# Fitting a nanobody to a chagasin-like domain

This site asks a binder to handle several kinds of chemistry at once. Its strands offer backbone groups that need well-aimed hydrogen-bond partners, a charged arginine sits among nonpolar side chains, and a nearby loop presents proline and tryptophan rings. The target is a proteinase inhibitor I42 chagasin domain-containing protein from Intrasporangium, possibly a single domain of it, and the binder is a nanobody. All structures and binding changes here come from a computational model, not from measurement.

Target sequence: MQHVISEPPDGARIQVAPGDEVVLRLGQQSGGGYLWTLAEVPQFLSVLATEVEQVERAQPGLLRTAALGLRATRAGTGDVVVTLRRPWEVEPVEQRRIHIEVR

Starting nanobody: QVQLQESGGGLVQAGGSLRLSCAASGSIAGADYVGWYRQAPGKQREFVAISSAAGTKYAGSVKGRFTISRDNAKNTVYLQMNSLEPEDTAVYYCNVIMNNVDYWGQGTQVTVSA

Predicted complex (target, then binder):
Amino acid sequence: MQHVISEPPDGARIQVAPGDEVVLRLGQQSGGGYLWTLAEVPQFLSVLATEVEQVERAQPGLLRTAALGLRATRAGTGDVVVTLRRPWEVEPVEQRRIHIEVR
Amino acid sequence: QVQLQESGGGLVQAGGSLRLSCAASGSIAGADYVGWYRQAPGKQREFVAISSAAGTKYAGSVKGRFTISRDNAKNTVYLQMNSLEPEDTAVYYCNVIMNNVDYWGQGTQVTVSA
């Protein structure tokens, strides 16, 4: 089963079953080089091939959505951390910690 | 899933050269960004070099002296450091961004003596 979670807030809690997929959809402004990335992924989750960028046709150049895909490979609990940063900068401008439970 | 291991650090006299290597445990052929950062004692970690399809970018303090490169067949990122100065003394970290995952190495110490 695939769970699509749009704009999860910091501290979100998500429960899924083994074999399920989780897709985190995160909005970001176009330009400036900012990217949402998975900074921490627990070992019971594997990273799926994800869409790197989407450009919304209604507002070209202003908004895009990152779709970060994960698969629950076994039972477990832990946090996924996503950060919004420029690859040539150390400090993120935004961070969200999402608690995942697989049972 | 990808682990990064830096090597090639050490002690070198000012004016000398070192080549740092960052070996990845898996393929980095699909990496969007490969890069190097450094952290001197008591200072914040700072950007050194990054390479992507859009080109290569260097910190002003190392431009012309350092060169980032990669060998996808060996899953390795390199930093060639020439004309080293005592101010280059730091722990150097490898960074790879691939499939929206941010991978970091454990760091290798570079010490440049006067």

Numbering runs sequentially along each chain, without an antibody scheme. Swaps are always in the binder, and each candidate is built from and compared with the best design so far, the reference.

## Y33D/I50L/N95L

My read on Y33D/I50L/N95L is a large predicted loss in affinity. In the reference, Y33 in CDR1 lies against target L35 and P87, I50 in CDR2 against target P87 and W88, and N95 in CDR3 hydrogen-bonds to target R85. The candidate has no reliable pose. Putting a charge beside nonpolar residues and removing a hydrogen-bond partner could both hurt, but I cannot apportion the blame.

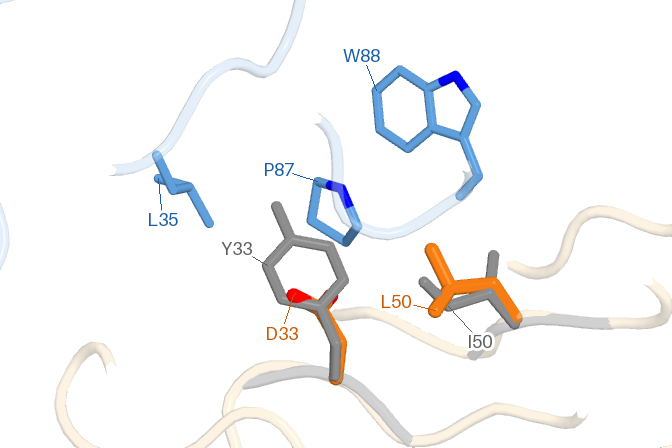
I50L and Y33D laid onto the earlier pose near target L35, P87 and W88, with old side chains gray, new ones orange and target residues blue. Each close-up shows one of several predicted models, with close polar atoms joined by dashes; the text follows the consensus of the predictions, so the two can differ.

## N100Q

Set against the reference, N100Q is predicted to bind about equally well. N100, in CDR3, hydrogen-bonds to the backbone of target W36, pairs backbone to backbone with target L38 and touches target L68. The longer glutamine keeps all this and adds a hydrogen bond and packing at target T50, to no evident benefit. N100 stays.

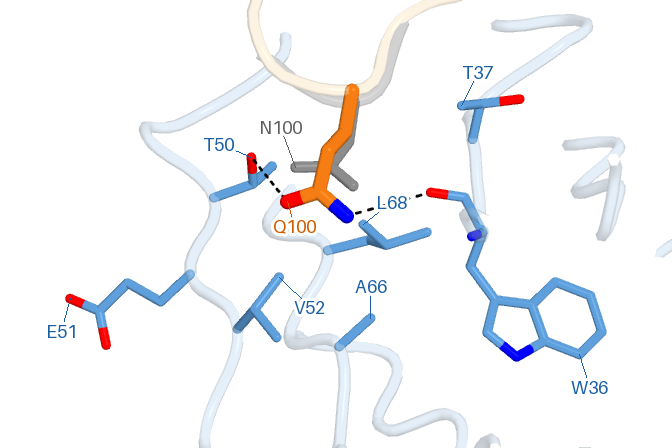
N100Q with target W36, T50 and L68.

## N95F

Modeled here is N95F, which appears to impair binding. Phenylalanine cannot reproduce asparagine's hydrogen bond to target R85, and no trustworthy pose emerges. I suspect it leaves the arginine without a polar partner.

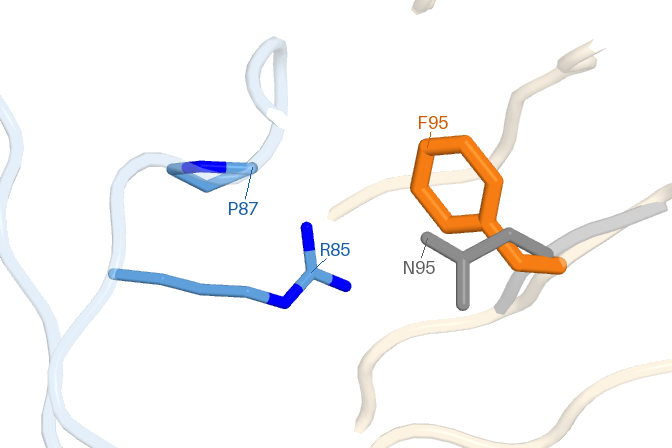
N95F laid onto the earlier pose beside target R85 and P87.

## Y33L/I97Q/N100Y

For Y33L/I97Q/N100Y, I expect much weaker binding. The swaps remove the ring on target L35 and P87, make CDR3's I97 polar where it rests on target P87, and replace the amide that bonds to target W36. The pose is too uncertain to say which matters most.

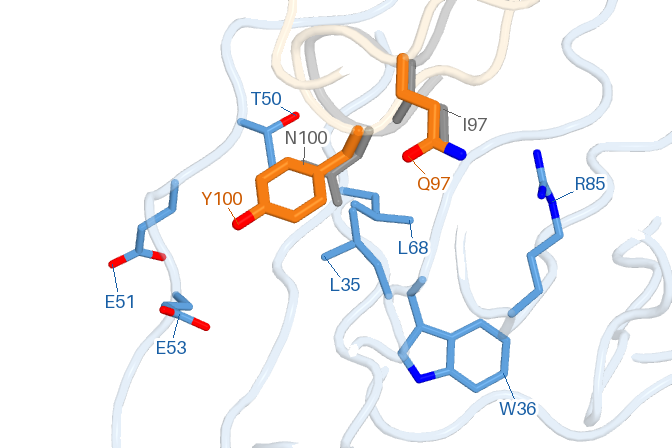
N100Y and I97Q with target L35, W36, T50, L68 and R85.

## D102E

The D102E candidate is predicted to bind better than the reference. D102, in CDR3, pairs its backbone with target L38 and forms a salt bridge with target R85. Glutamate keeps both, and also hydrogen-bonds to and packs against target T37, plausibly thanks to its extra reach. This becomes the reference.

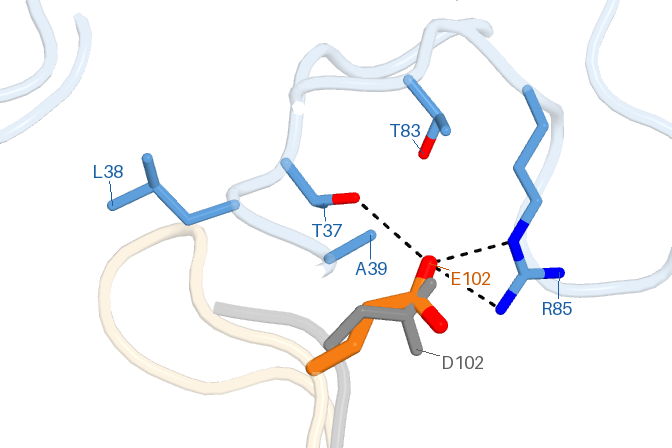
D102E with target T37, L38 and R85.

## Y33A

In the model, Y33A severely impairs binding. Alanine strips away the ring that covers target L35 and P87, and the binder finds no convincing pose. As this swap comes alone, it is good evidence that the tyrosine anchors the interface, probably through its broad nonpolar face.

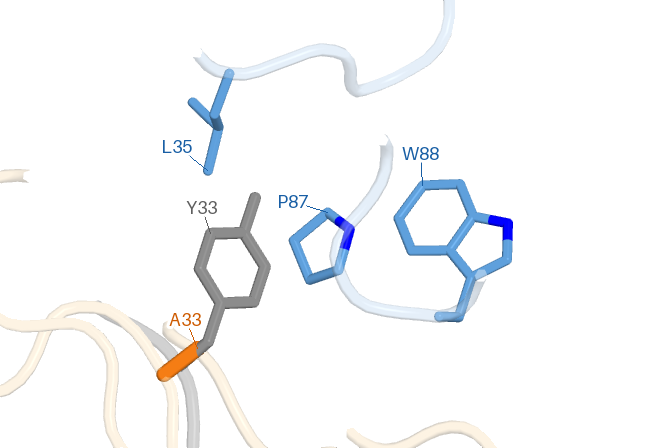
Y33A with target L35, P87 and W88.

## V101R

My read on V101R is probably no real difference in predicted affinity. V101, in CDR3, touches target L38 and V47. Arginine's long stem keeps those contacts and reaches target V41, while the residue gains hydrogen bonds to the backbone of target L38 and A39. The cost of ordering and desolvating it may cancel the gain. V101 stays.

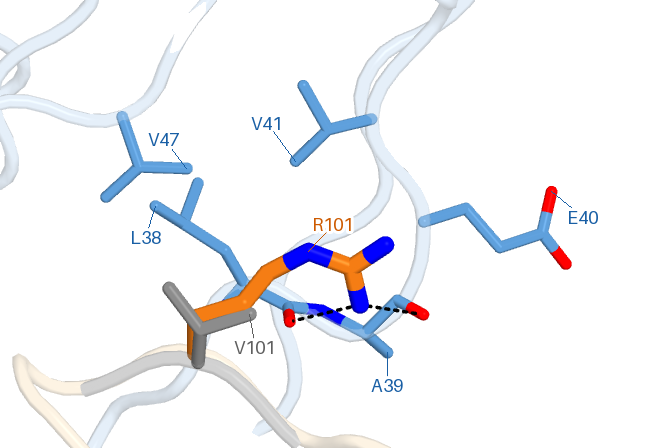
V101R with target L38, A39, V41 and V47.

## I50V

Compared with the reference, I50V has equivalent computed binding. Valine, a methylene shorter, lets go of target P87 but stays on target W88. Elsewhere, binder N95 regains its hydrogen bond to target R85. The position seems to tolerate a little trimming, but I50 is retained.

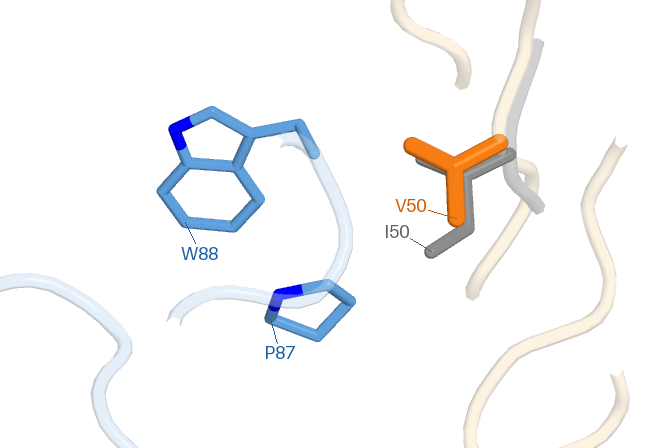
I50V with target P87 and W88.

## Y33S/N100D/E102D

Modeling Y33S/N100D/E102D suggests impaired binding. The nanobody adopts a different pose. S33 has no lasting contact, D100 leaves the target strands and only grazes the region around target S30 and P60, and D102 trades target T37, L38 and R85 for target S30, G31 and R64. Losing the tyrosine anchor could explain the move, though this candidate does not isolate it.

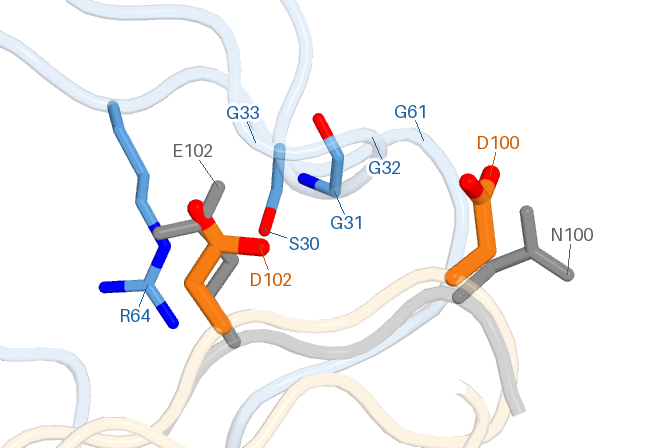
E102D and N100D, with the old binder laid onto the new pose, near target S30, G31, G61 and R64.

## V101I

With V101I, I expect a loss in affinity. Isoleucine still meets target V47 but loses valine's contact with target L38. Size alone is an unlikely cause, since arginine is tolerated. A larger, stiff, β-branched side chain may simply fit poorly here.

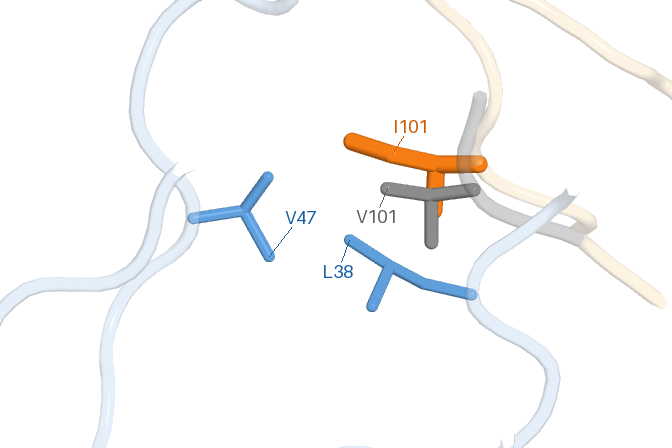
V101I with target L38 and V47.

## N95Y

Against the reference, N95Y is predicted to bind better. By now N95 only brushes target R85, whereas tyrosine hydrogen-bonds to it and packs on target P87. Binder Y37, in the framework, gains a hydrogen bond to the backbone of target E89, and binder I97 reaches target T37, though E102 loses its bond to that threonine.

The contrast with phenylalanine points to the hydroxyl, which would let a ring fill this space while still satisfying the arginine. That is an inference, since phenylalanine was tried with D102 in place. Y95 joins E102 in the reference.

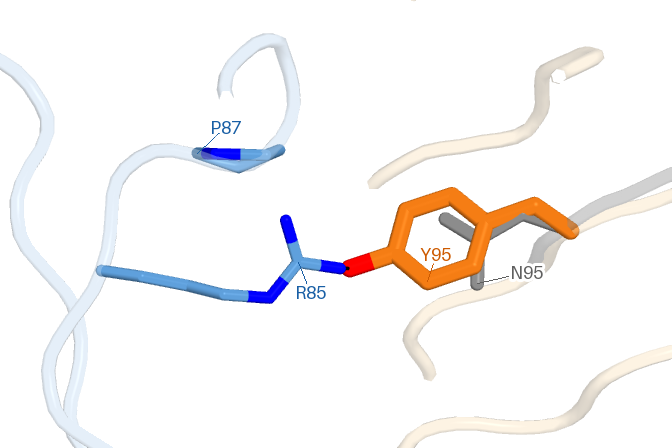
N95Y with target R85 and P87.

## Y33S/I97V/N100L

Modeled next is Y33S/I97V/N100L, which appears to weaken binding greatly. S33 loses target L35 and scarcely reaches target P87, while V97 loses P87 and only skims target T37. L100 keeps the backbone pairing and packs on target L35, T50 and L68, but gives up the bond to target W36. Binder Y95 also slips off target P87, and binder Y37 releases target E89. E102 recovers its bond to target T37, but I suspect the uncovered proline outweighs that.

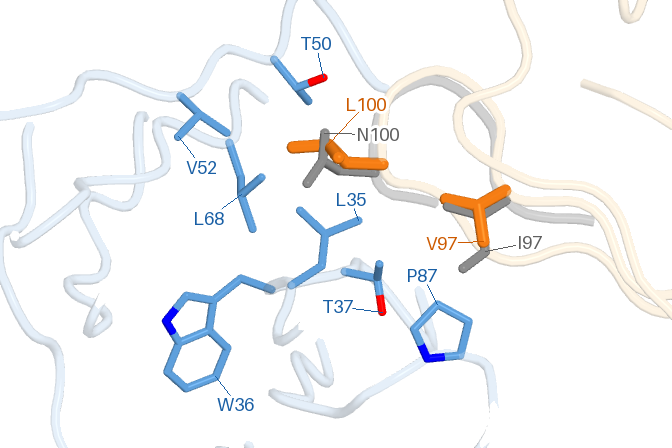
N100L and I97V with target L35, W36, T37, T50, L68 and P87.

## A53S

My read on A53S is no real change in predicted affinity. Neither alanine nor serine at this CDR2 position makes a stable target contact, so the hydroxyl has little to offer. A53 stays.

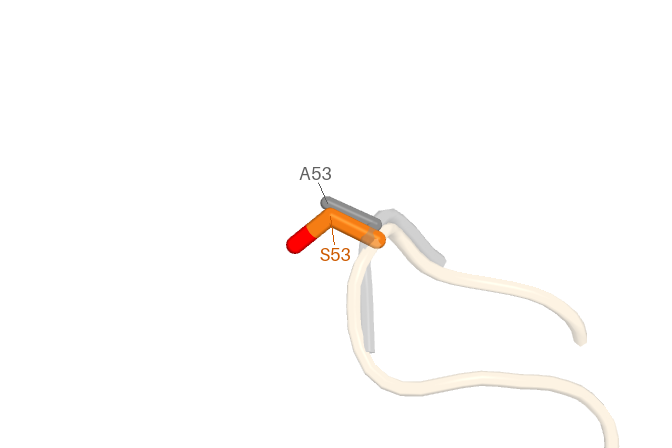
A53S, with no target residue near enough to draw.

## N99S/V101R/E102D

The N99S/V101R/E102D candidate is computed to bind better than the reference. Like N99, S99 in CDR3 only grazes the target, around V47 to T50. R101 adds target V41 to valine's contacts. D102 keeps the backbone pairing and salt bridge, hydrogen-bonds to target T37 and packs on target A39. Binder N100 loses its bond to target W36.

No single swap earns the credit. Earlier, arginine was neutral alone and glutamate outperformed aspartate, so the gain may depend on the combination, on Y95 or on the serine. All these swaps enter the reference.

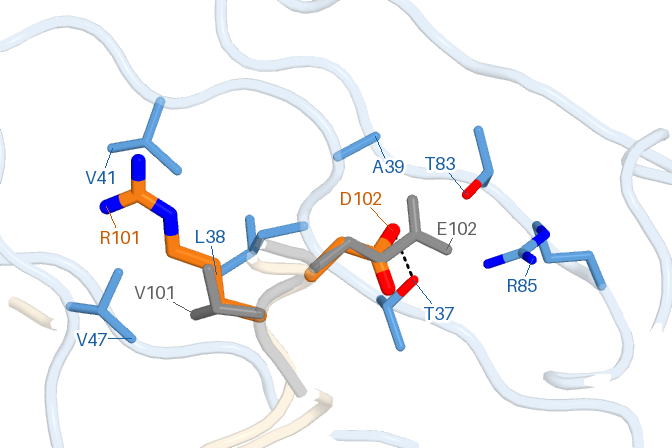
E102D and V101R with target T37, L38, A39, V41, V47 and R85.

## I97E/N100G/D102L

In the model, I97E/N100G/D102L badly impairs binding, and no pose is dependable. A charge replaces the isoleucine on target T37 and P87, glycine removes the side chain on target T50 and L68, and leucine cannot form the salt bridge to target R85. Any of these could be costly.

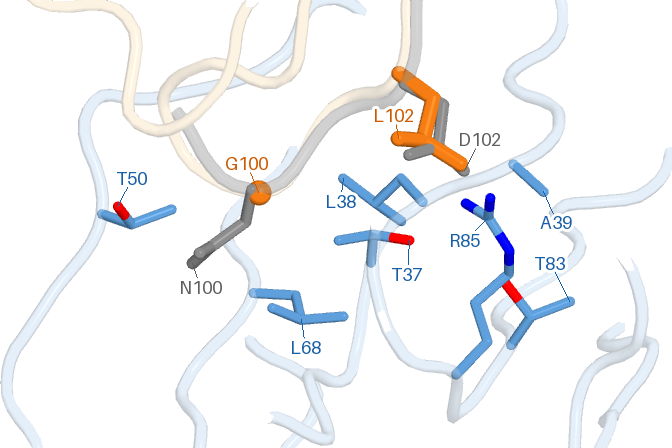
D102L and N100G laid onto the earlier pose near target T37, L38, T50, L68 and R85.

## A53S

On the updated reference, I expect A53S to make no real difference to affinity. Again neither side chain holds a contact with the target, and the swap is not kept.

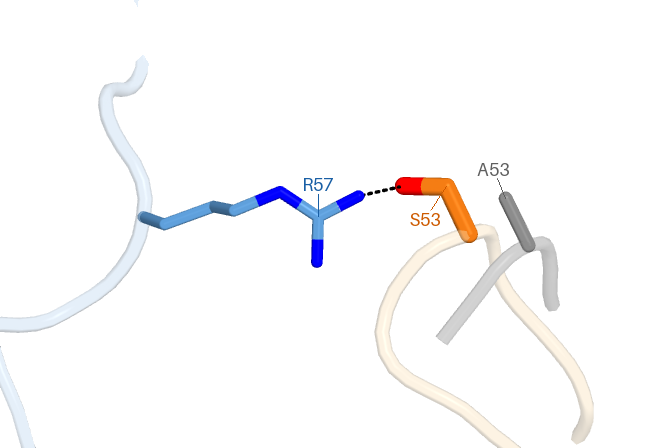
A53S with target R57.

## The resulting design

The best design is N95Y/N99S/V101R relative to the start, with position 102 back at aspartate. It is predicted to bind far better than the starting nanobody, with moderate confidence in the modeled interface.

Final nanobody: QVQLQESGGGLVQAGGSLRLSCAASGSIAGADYVGWYRQAPGKQREFVAISSAAGTKYAGSVKGRFTISRDNAKNTVYLQMNSLEPEDTAVYYCYVIMSNRDYWGQGTQVTVSA

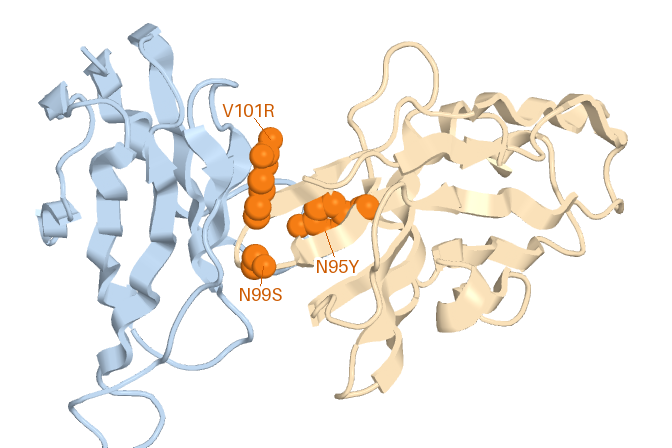
The whole final complex, target pale blue and binder pale orange, with side chains that differ from the start as orange spheres.

## What this target wants

The predictions favor nonpolar cover over target P87 and W88. Binder Y33, I50, Y95 and I97 surround the proline, while binder F47, I50 and K57 meet the tryptophan. Y33 has the clearest support, since every candidate replacing it fares worse. Position 50 tolerates valine, and I97 is only ever changed alongside other residues.

Around target R85, the predictions favor polar partners: tyrosine at binder position 95 and an acid at 102, whose best length seems to depend on its neighbors. Binder Y37, never swapped, also bonds to this arginine and to the target loop's backbone.

Along the strands, binder positions 100 and 102 pair with the backbone of target L38. The modeled interface accepts asparagine or glutamine at 100, and valine or arginine at 101. The predictions argue against shrinking Y33, phenylalanine at 95, isoleucine at 101, and combinations that strip ring packing and polar partners together. Extra contacts alone do not guarantee a predicted gain.